Student: We have a polysaccharide deacetylase family protein from an Ignavibacteria bacterium, possibly just one domain, and a 94-residue minibinder.

Target: MKFTYFIEPPKIIRKIFYQLIWENTEPKICLTFDDGPFPEPTEKILKTLQQYKSKALFFITGKNAVKNLSLVDEITDEGHFIANHSYEHSKKMIWMNRYEIQNELLNTEILLFDRKNFLKLFRPPYGKLDFRIYREVKLLRYRIMMWSLLTEDYLGDFEIVKKNLDTHLRENSIIVFHNNPKSSNIIEKSLDYTFNLIEKRGYEVGSTFNF

Starting binder: MSKKSSGGLKLKVKVDGETIEFSVPKGANPSELMEARIELMNKLVEALLKIDKKIEKLKKAGKKEEAKKAERLLKDYLKYLKYLQKLLEEEAKK

Predicted complex (target, then binder):
Amino acid sequence: MKFTYFIEPPKIIRKIFYQLIWENTEPKICLTFDDGPFPEPTEKILKTLQQYKSKALFFITGKNAVKNLSLVDEITDEGHFIANHSYEHSKKMIWMNRYEIQNELLNTEILLFDRKNFLKLFRPPYGKLDFRIYREVKLLRYRIMMWSLLTEDYLGDFEIVKKNLDTHLRENSIIVFHNNPKSSNIIEKSLDYTFNLIEKRGYEVGSTFNF
Amino acid sequence: MSKKSSGGLKLKVKVDGETIEFSVPKGANPSELMEARIELMNKLVEALLKIDKKIEKLKKAGKKEEAKKAERLLKDYLKYLKYLQKLLEEEAKK
Repeated sequence: MKFTYFIEPPKIIRKIFYQLIWENTEPKICLTFDDGPFPEPTEKILKTLQQYKSKALFFITGKNAVKNLSLVDEITDEGHFIANHSYEHSKKMIWMNRYEIQNELLNTEILLFDRKNFLKLFRPPYGKLDFRIYREVKLLRYRIMMWSLLTEDYLGDFEIVKKNLDTHLRENSIIVFHNNPKSSNIIEKSLDYTFNLIEKRGYEVGSTFNF
Repeated sequence: MSKKSSGGLKLKVKVDGETIEFSVPKGANPSELMEARIELMNKLVEALLKIDKKIEKLKKAGKKEEAKKAERLLKDYLKYLKYLQKLLEEEAKK
């Protein structure tokens, strides 16, 4: 099956794919960032996370990492975690053969495996997953992390991000932001709003990613 | 509808006038059987989503007994998918 993007995935989806990580098991929010690294948005994210003394998980796209290895090092040196977001970030992963799927994971893994705070977690590009991809990912010893709150920050409209957070934030949410140029103009404001909303609701941001 | 795989797997489900069919030929080798199992799992996902949507429609229409029948079917297919998923997890550990 081909997933469409859900802001908060329905219960039936979570039951069908019960082996995936949809939410934290502890009452702590997981901050996650997809697509990076990129010079401008990555630096903005890191500065804001440092301001709030918070840790996050970065799903790294291999083609961007190879161009910005020093930014991958900055992420890990500041105590954040990194994980696998494929190499090409292809919309066509559902049509790849087994070898091509394995290469999408392995070509990114080789850039990350020897770095501090690398986790064997995979998030599929565009949230597109079926049991063909699932098998190959599991054969490579990855767990698959999805989400419970998609901000849609890649749309570049803070009011959408605010609405999604106001409506769907829970005490154990896995939140997806994007570390890419599309979200760069609103990412600092989006994170500031998120941290303020978390505090207002009495929630806590997690600093460990043990699922 | 067939129960589970043992070299001759069949599935036929009718939801809202659509039929989802799947069968595996006799004599398939182990690799062909695994590929067929994965395709069946993906088709079961399609069936489950259609049944779930039908349950919502039946509840809104006040058709409680029809909704209960669809819920039992959903539960049985989730159980079957979970069984197939466990087999896939066991293969992945080898």

Where do they meet?

Tutor: Two binder helices lie across a hydrophobic patch formed by the target's I12, I16 and F131. Around it are the target's Y18, Q19 and Y134, and the positively charged R132, R135, K138 and R141. Every structure here is computed, and every gain, loss or tie is an estimate rather than a measurement. Each candidate is compared with the baseline, the best design so far.

Student: What does K82->P do in the binder's second helix?

Tutor: It is predicted to bind far worse. K82 rests against the target's Y18, whereas the proline candidate has no reliable placement on the target. Proline lacks lysine's reach and cannot donate a helical backbone hydrogen bond, so it may distort the helix.

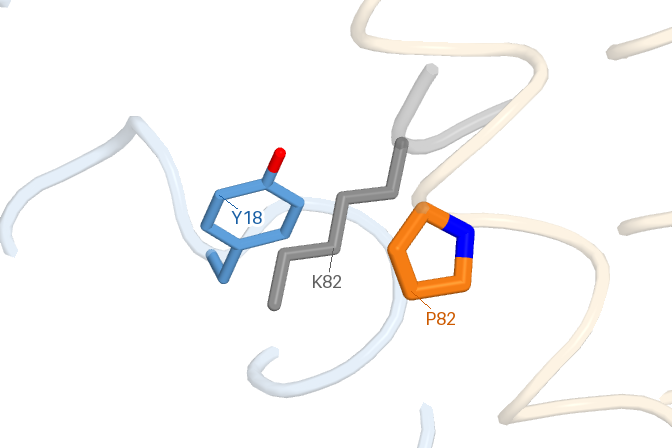
K82->P beside the target's Y18, with the old side chain gray, the new one orange and target residues blue. In every panel, a dashed line is a polar contact in that particular model; a bond that most other predictions lack is treated as absent in the text.

Student: And M41->L, in the first helix?

Tutor: The calculation strongly disfavors it. M41 lies against the target's F131, and with leucine the complex cannot be modelled with confidence. Both are hydrophobic, so shape may be the issue: flexible, unbranched methionine can settle against a ring where branched leucine might not.

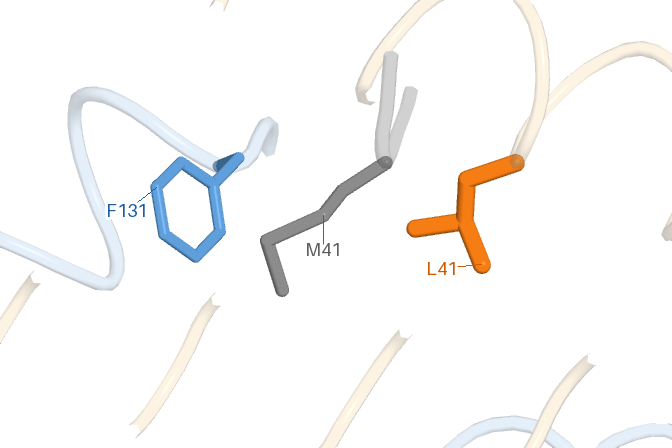
M41->L near the target's F131.

Student: How does Q85->N fare in the second helix?

Tutor: The modelled interface deteriorates sharply. Q85 touches the target's Y18 and F131, but asparagine yields no trustworthy pose. It keeps the amide on a side chain one carbon shorter, which suggests that reach matters here.

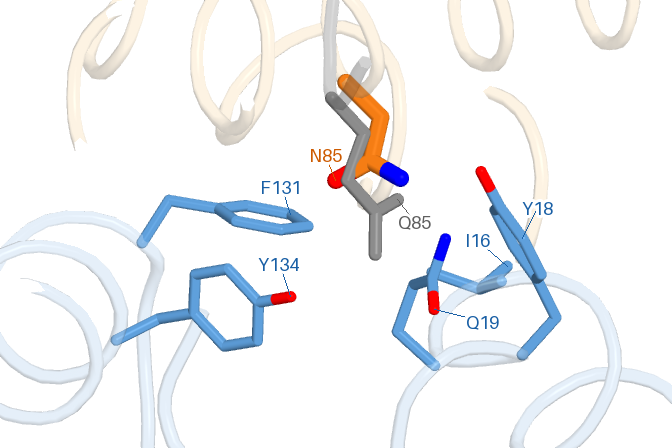
Q85->N laid onto the baseline pose, with the target's Y18, Q19, F131 and Y134.

Student: What about N42->L, in the first helix?

Tutor: This candidate is predicted to bind much worse. N42 contacts the target's D130 and F131 and hydrogen-bonds to the F131 backbone. Leucine is similar in size but cannot supply that bond, which may be why its placement is uncertain.

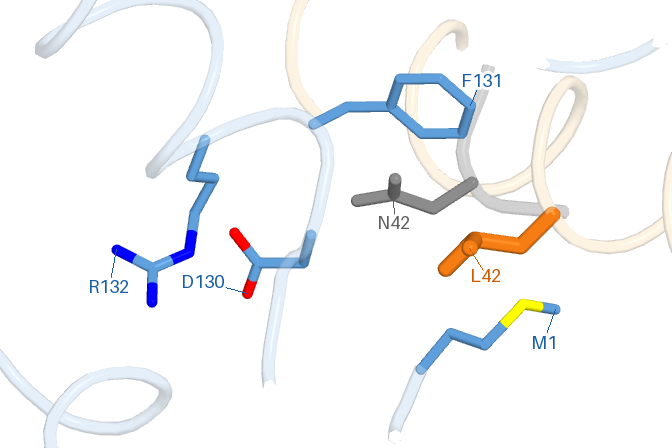
N42->L among the target's M1, D130, F131 and R132.

Student: And N42->W at the same position?

Tutor: It is disfavored, though less severely. Tryptophan still touches the target's D130 and F131 and adds M1 and F17, but the backbone hydrogen bond disappears. The binder's E35 and I38 also lose the target's R135, and its L49 loses M1. The extra surface apparently cannot repay those losses.

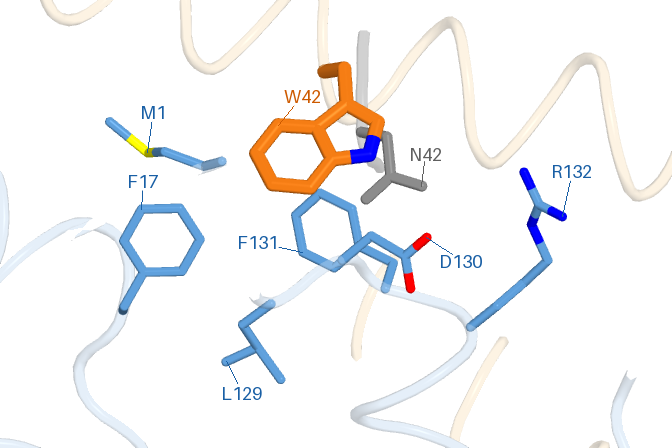
N42->W with the target's M1, F17, D130 and F131.

Student: What happens with E35->R, earlier in that helix?

Tutor: Predicted binding becomes far worse. E35 forms a salt bridge with the target's R135, and the arginine candidate finds no convincing pose. Reversing the charge probably turns attraction into repulsion.

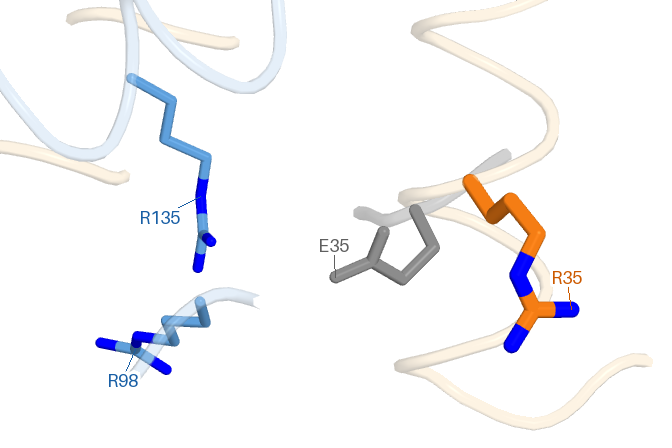
E35->R near the target's R98 and R135.

Student: How about L78->K in the second helix?

Tutor: The calculation disfavors it heavily. L78 sits against the target's K15 and I16, while lysine leaves the binding arrangement unresolved. A positive charge likely suits neither the hydrophobic isoleucine nor the neighboring lysine.

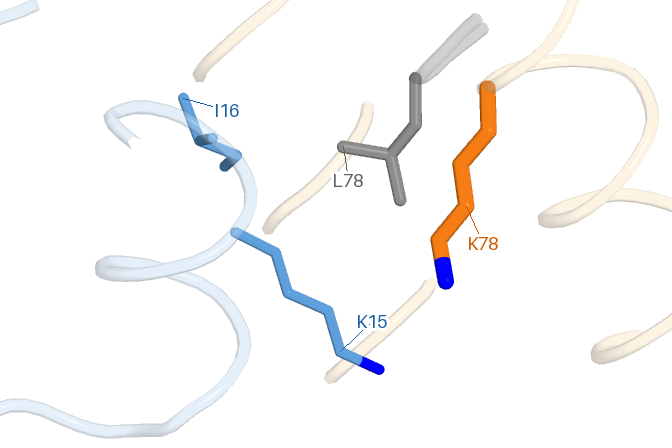
L78->K laid onto the baseline pose, beside the target's K15 and I16.

Student: What does E89->D do, farther along that helix?

Tutor: The modelled interface improves, and this becomes the baseline. E89 touches and hydrogen-bonds to the target's Y134 and forms a salt bridge with K138. Aspartate keeps both Y134 interactions, gives up the salt bridge and gains a hydrogen bond to the target's Q19. The shorter side chain seems to put its carboxylate in a more useful place.

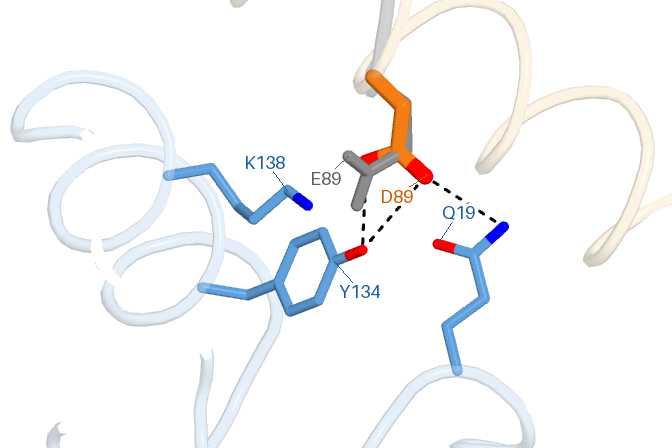
E89->D with the target's Q19, Y134 and K138.

Student: And A92->I, near that helix's end?

Tutor: It is predicted to bind better, so it joins D89 in the baseline. Alanine touches the target's K138 and makes a backbone hydrogen bond to R141. Isoleucine keeps both and also reaches R135 and L139. It plausibly fills spare room against the leucine and the nonpolar stems of the charged residues.

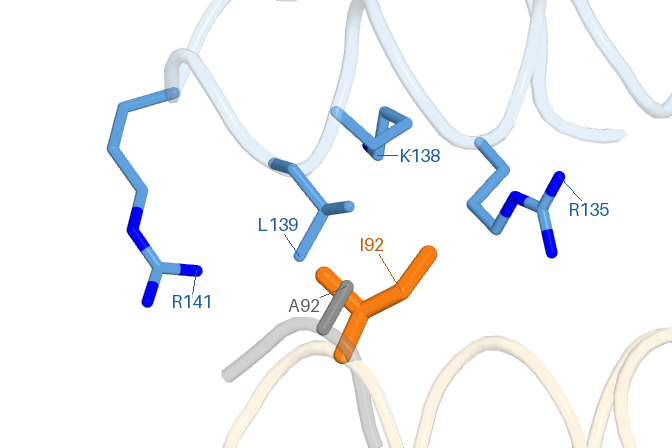
A92->I among the target's R135, K138, L139 and R141.

Student: What about I38->V in the first helix?

Tutor: The prediction is about the same, so the baseline keeps I38. Both residues contact the target's F131, R132 and R135. Valine retains the branched hydrophobic shape, and isoleucine's extra carbon appears to add little.

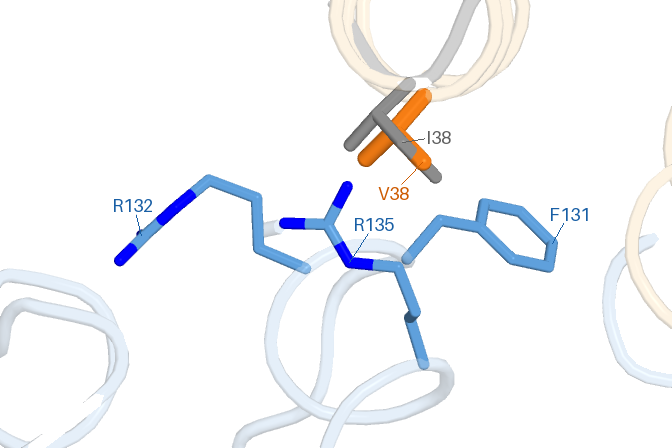
I38->V beside the target's F131, R132 and R135.

Student: Returning to binder position 89, how does D89->L fare?

Tutor: The modelled interface deteriorates greatly. Leucine still touches the target's Y134 but cannot make aspartate's hydrogen bonds to Y134 and Q19. The first helix changes its contacts too: V45 trades the target's M1 for F17, N42 loses D130, and L49 loses I12. Polar bonding at 89 may help seat the whole binder.

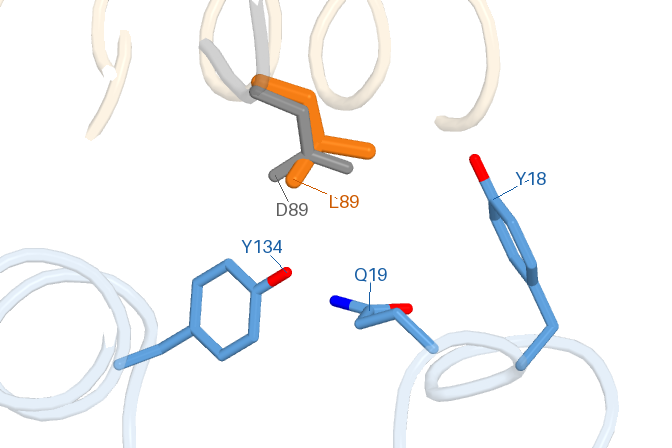
D89->L with the target's Y18, Q19 and Y134.

Student: And L48->D in the first helix?

Tutor: It is strongly disfavored. L48 lies against the target's I16, and aspartate gives no dependable model of the complex. Putting a carboxylate there probably strips water from a charge without offering it a partner.

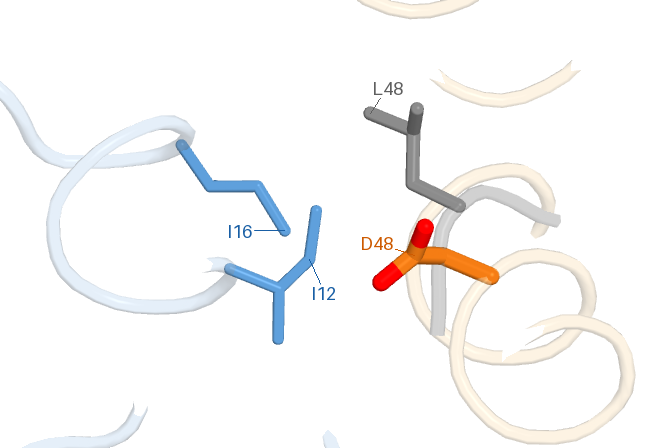
L48->D laid onto the baseline pose, near the target's I12 and I16.

Student: What does K93->A do at the end of the second helix?

Tutor: The calculation is essentially indifferent, and K93 stays. Although K93 makes a backbone hydrogen bond to the target's R141 in the starting design, it only grazes that residue in this baseline, as does alanine. The side chain seems to contribute little.

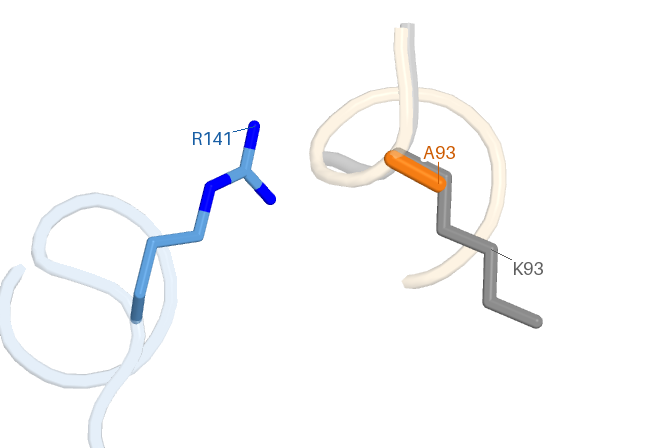
K93->A near the target's R141.

Student: How about K4->L, in the binder's opening loop?

Tutor: Predicted binding hardly changes, so this is not carried forward. Neither lysine nor leucine makes a lasting contact with the target, which fits the lack of effect.

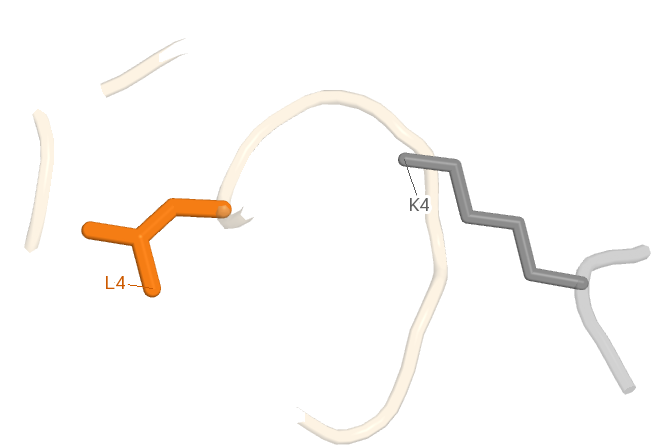
K4->L with the baseline binder laid onto the candidate's pose and no target residue close enough to draw.

Student: What happens with N42->G in the first helix?

Tutor: The candidate is predicted to bind worse. Asparagine's contact with the target's D130 and its bond to the F131 backbone vanish, and glycine keeps no persistent contact. The binder's I92 also loses its backbone bond to R141. Leucine, tryptophan and glycine differ widely in size but all lack asparagine's amide, which points to that group as the useful feature. The contacts do not explain why leucine fares worst.

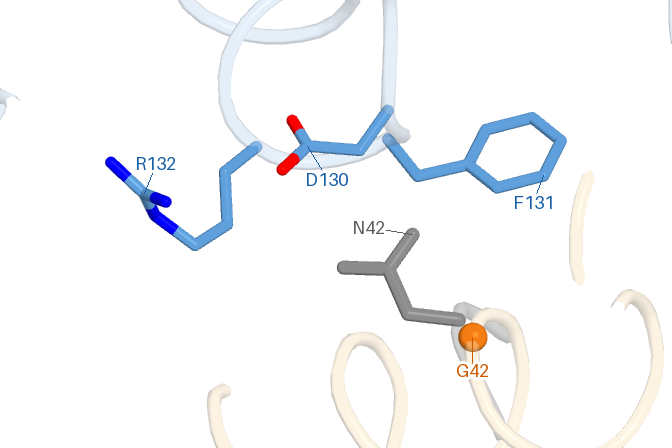
N42->G with the target's D130, F131 and R132.

Student: And K82->P on the current baseline?

Tutor: The modelled interface deteriorates, though less than on the starting design, and K82 stays. This time there is a pose, with proline touching the target's Y18 as lysine does. The binder's L78 trades I16 for I12, and Q85 gains contact and a hydrogen bond with Q19, but both L81 and Q85 lose F131. That fits a disturbed helix slipping off the hydrophobic patch.

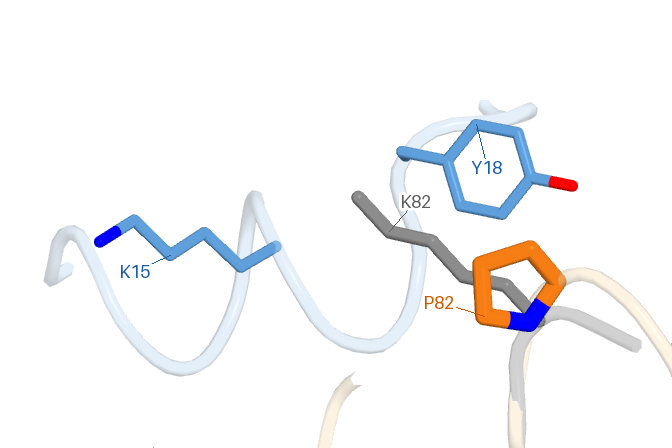
K82->P beside the target's K15 and Y18.

Student: Which design comes out best overall?

Tutor: The one carrying E89->D and A92->I. It is predicted to bind far better than the start, and its interface is modelled with confidence.

Final binder: MSKKSSGGLKLKVKVDGETIEFSVPKGANPSELMEARIELMNKLVEALLKIDKKIEKLKKAGKKEEAKKAERLLKDYLKYLKYLQKLLDEEIKK

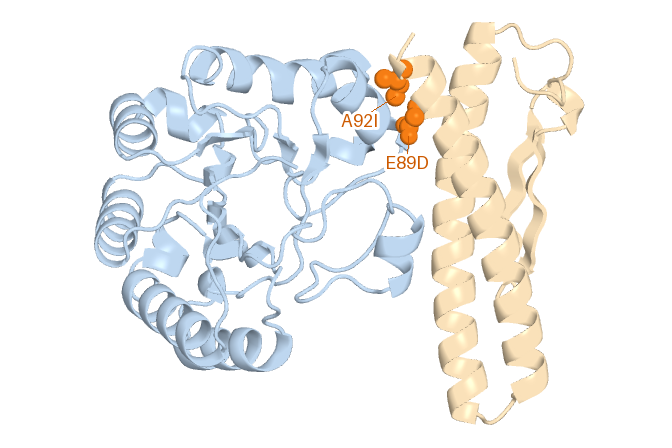
The final complex, with the target pale blue, the binder pale orange and the side chains that differ from the start as orange spheres.

Student: So what does this target want from a binder?

Tutor: The predictions favor nonpolar cover for the target's I12, I16 and F131. That includes methionine at binder position 41 and leucines at 48 and 78, with V45, L49, L74 and L81 also making contact, though those are untested. Isoleucine or valine serves at 38, and isoleucine is preferred to alanine at 92, where it reaches the target's L139.

Around that patch, they favor precisely placed polar groups: glutamate at 35 facing the target's R135, asparagine at 42 for the F131 backbone, glutamine at 85 reaching Y18 and F131, and aspartate at 89 bonding to Q19 and Y134. Binder positions 4 and 93 tolerate the substitutions tried.

They disfavor proline at 82, aspartate at 48, lysine at 78, a positive charge at 35, and giving up the hydrogen bonds at 42 or 89. Even leucine at 41 and asparagine at 85 are strongly disfavored, so side-chain shape and length appear to matter alongside chemical class.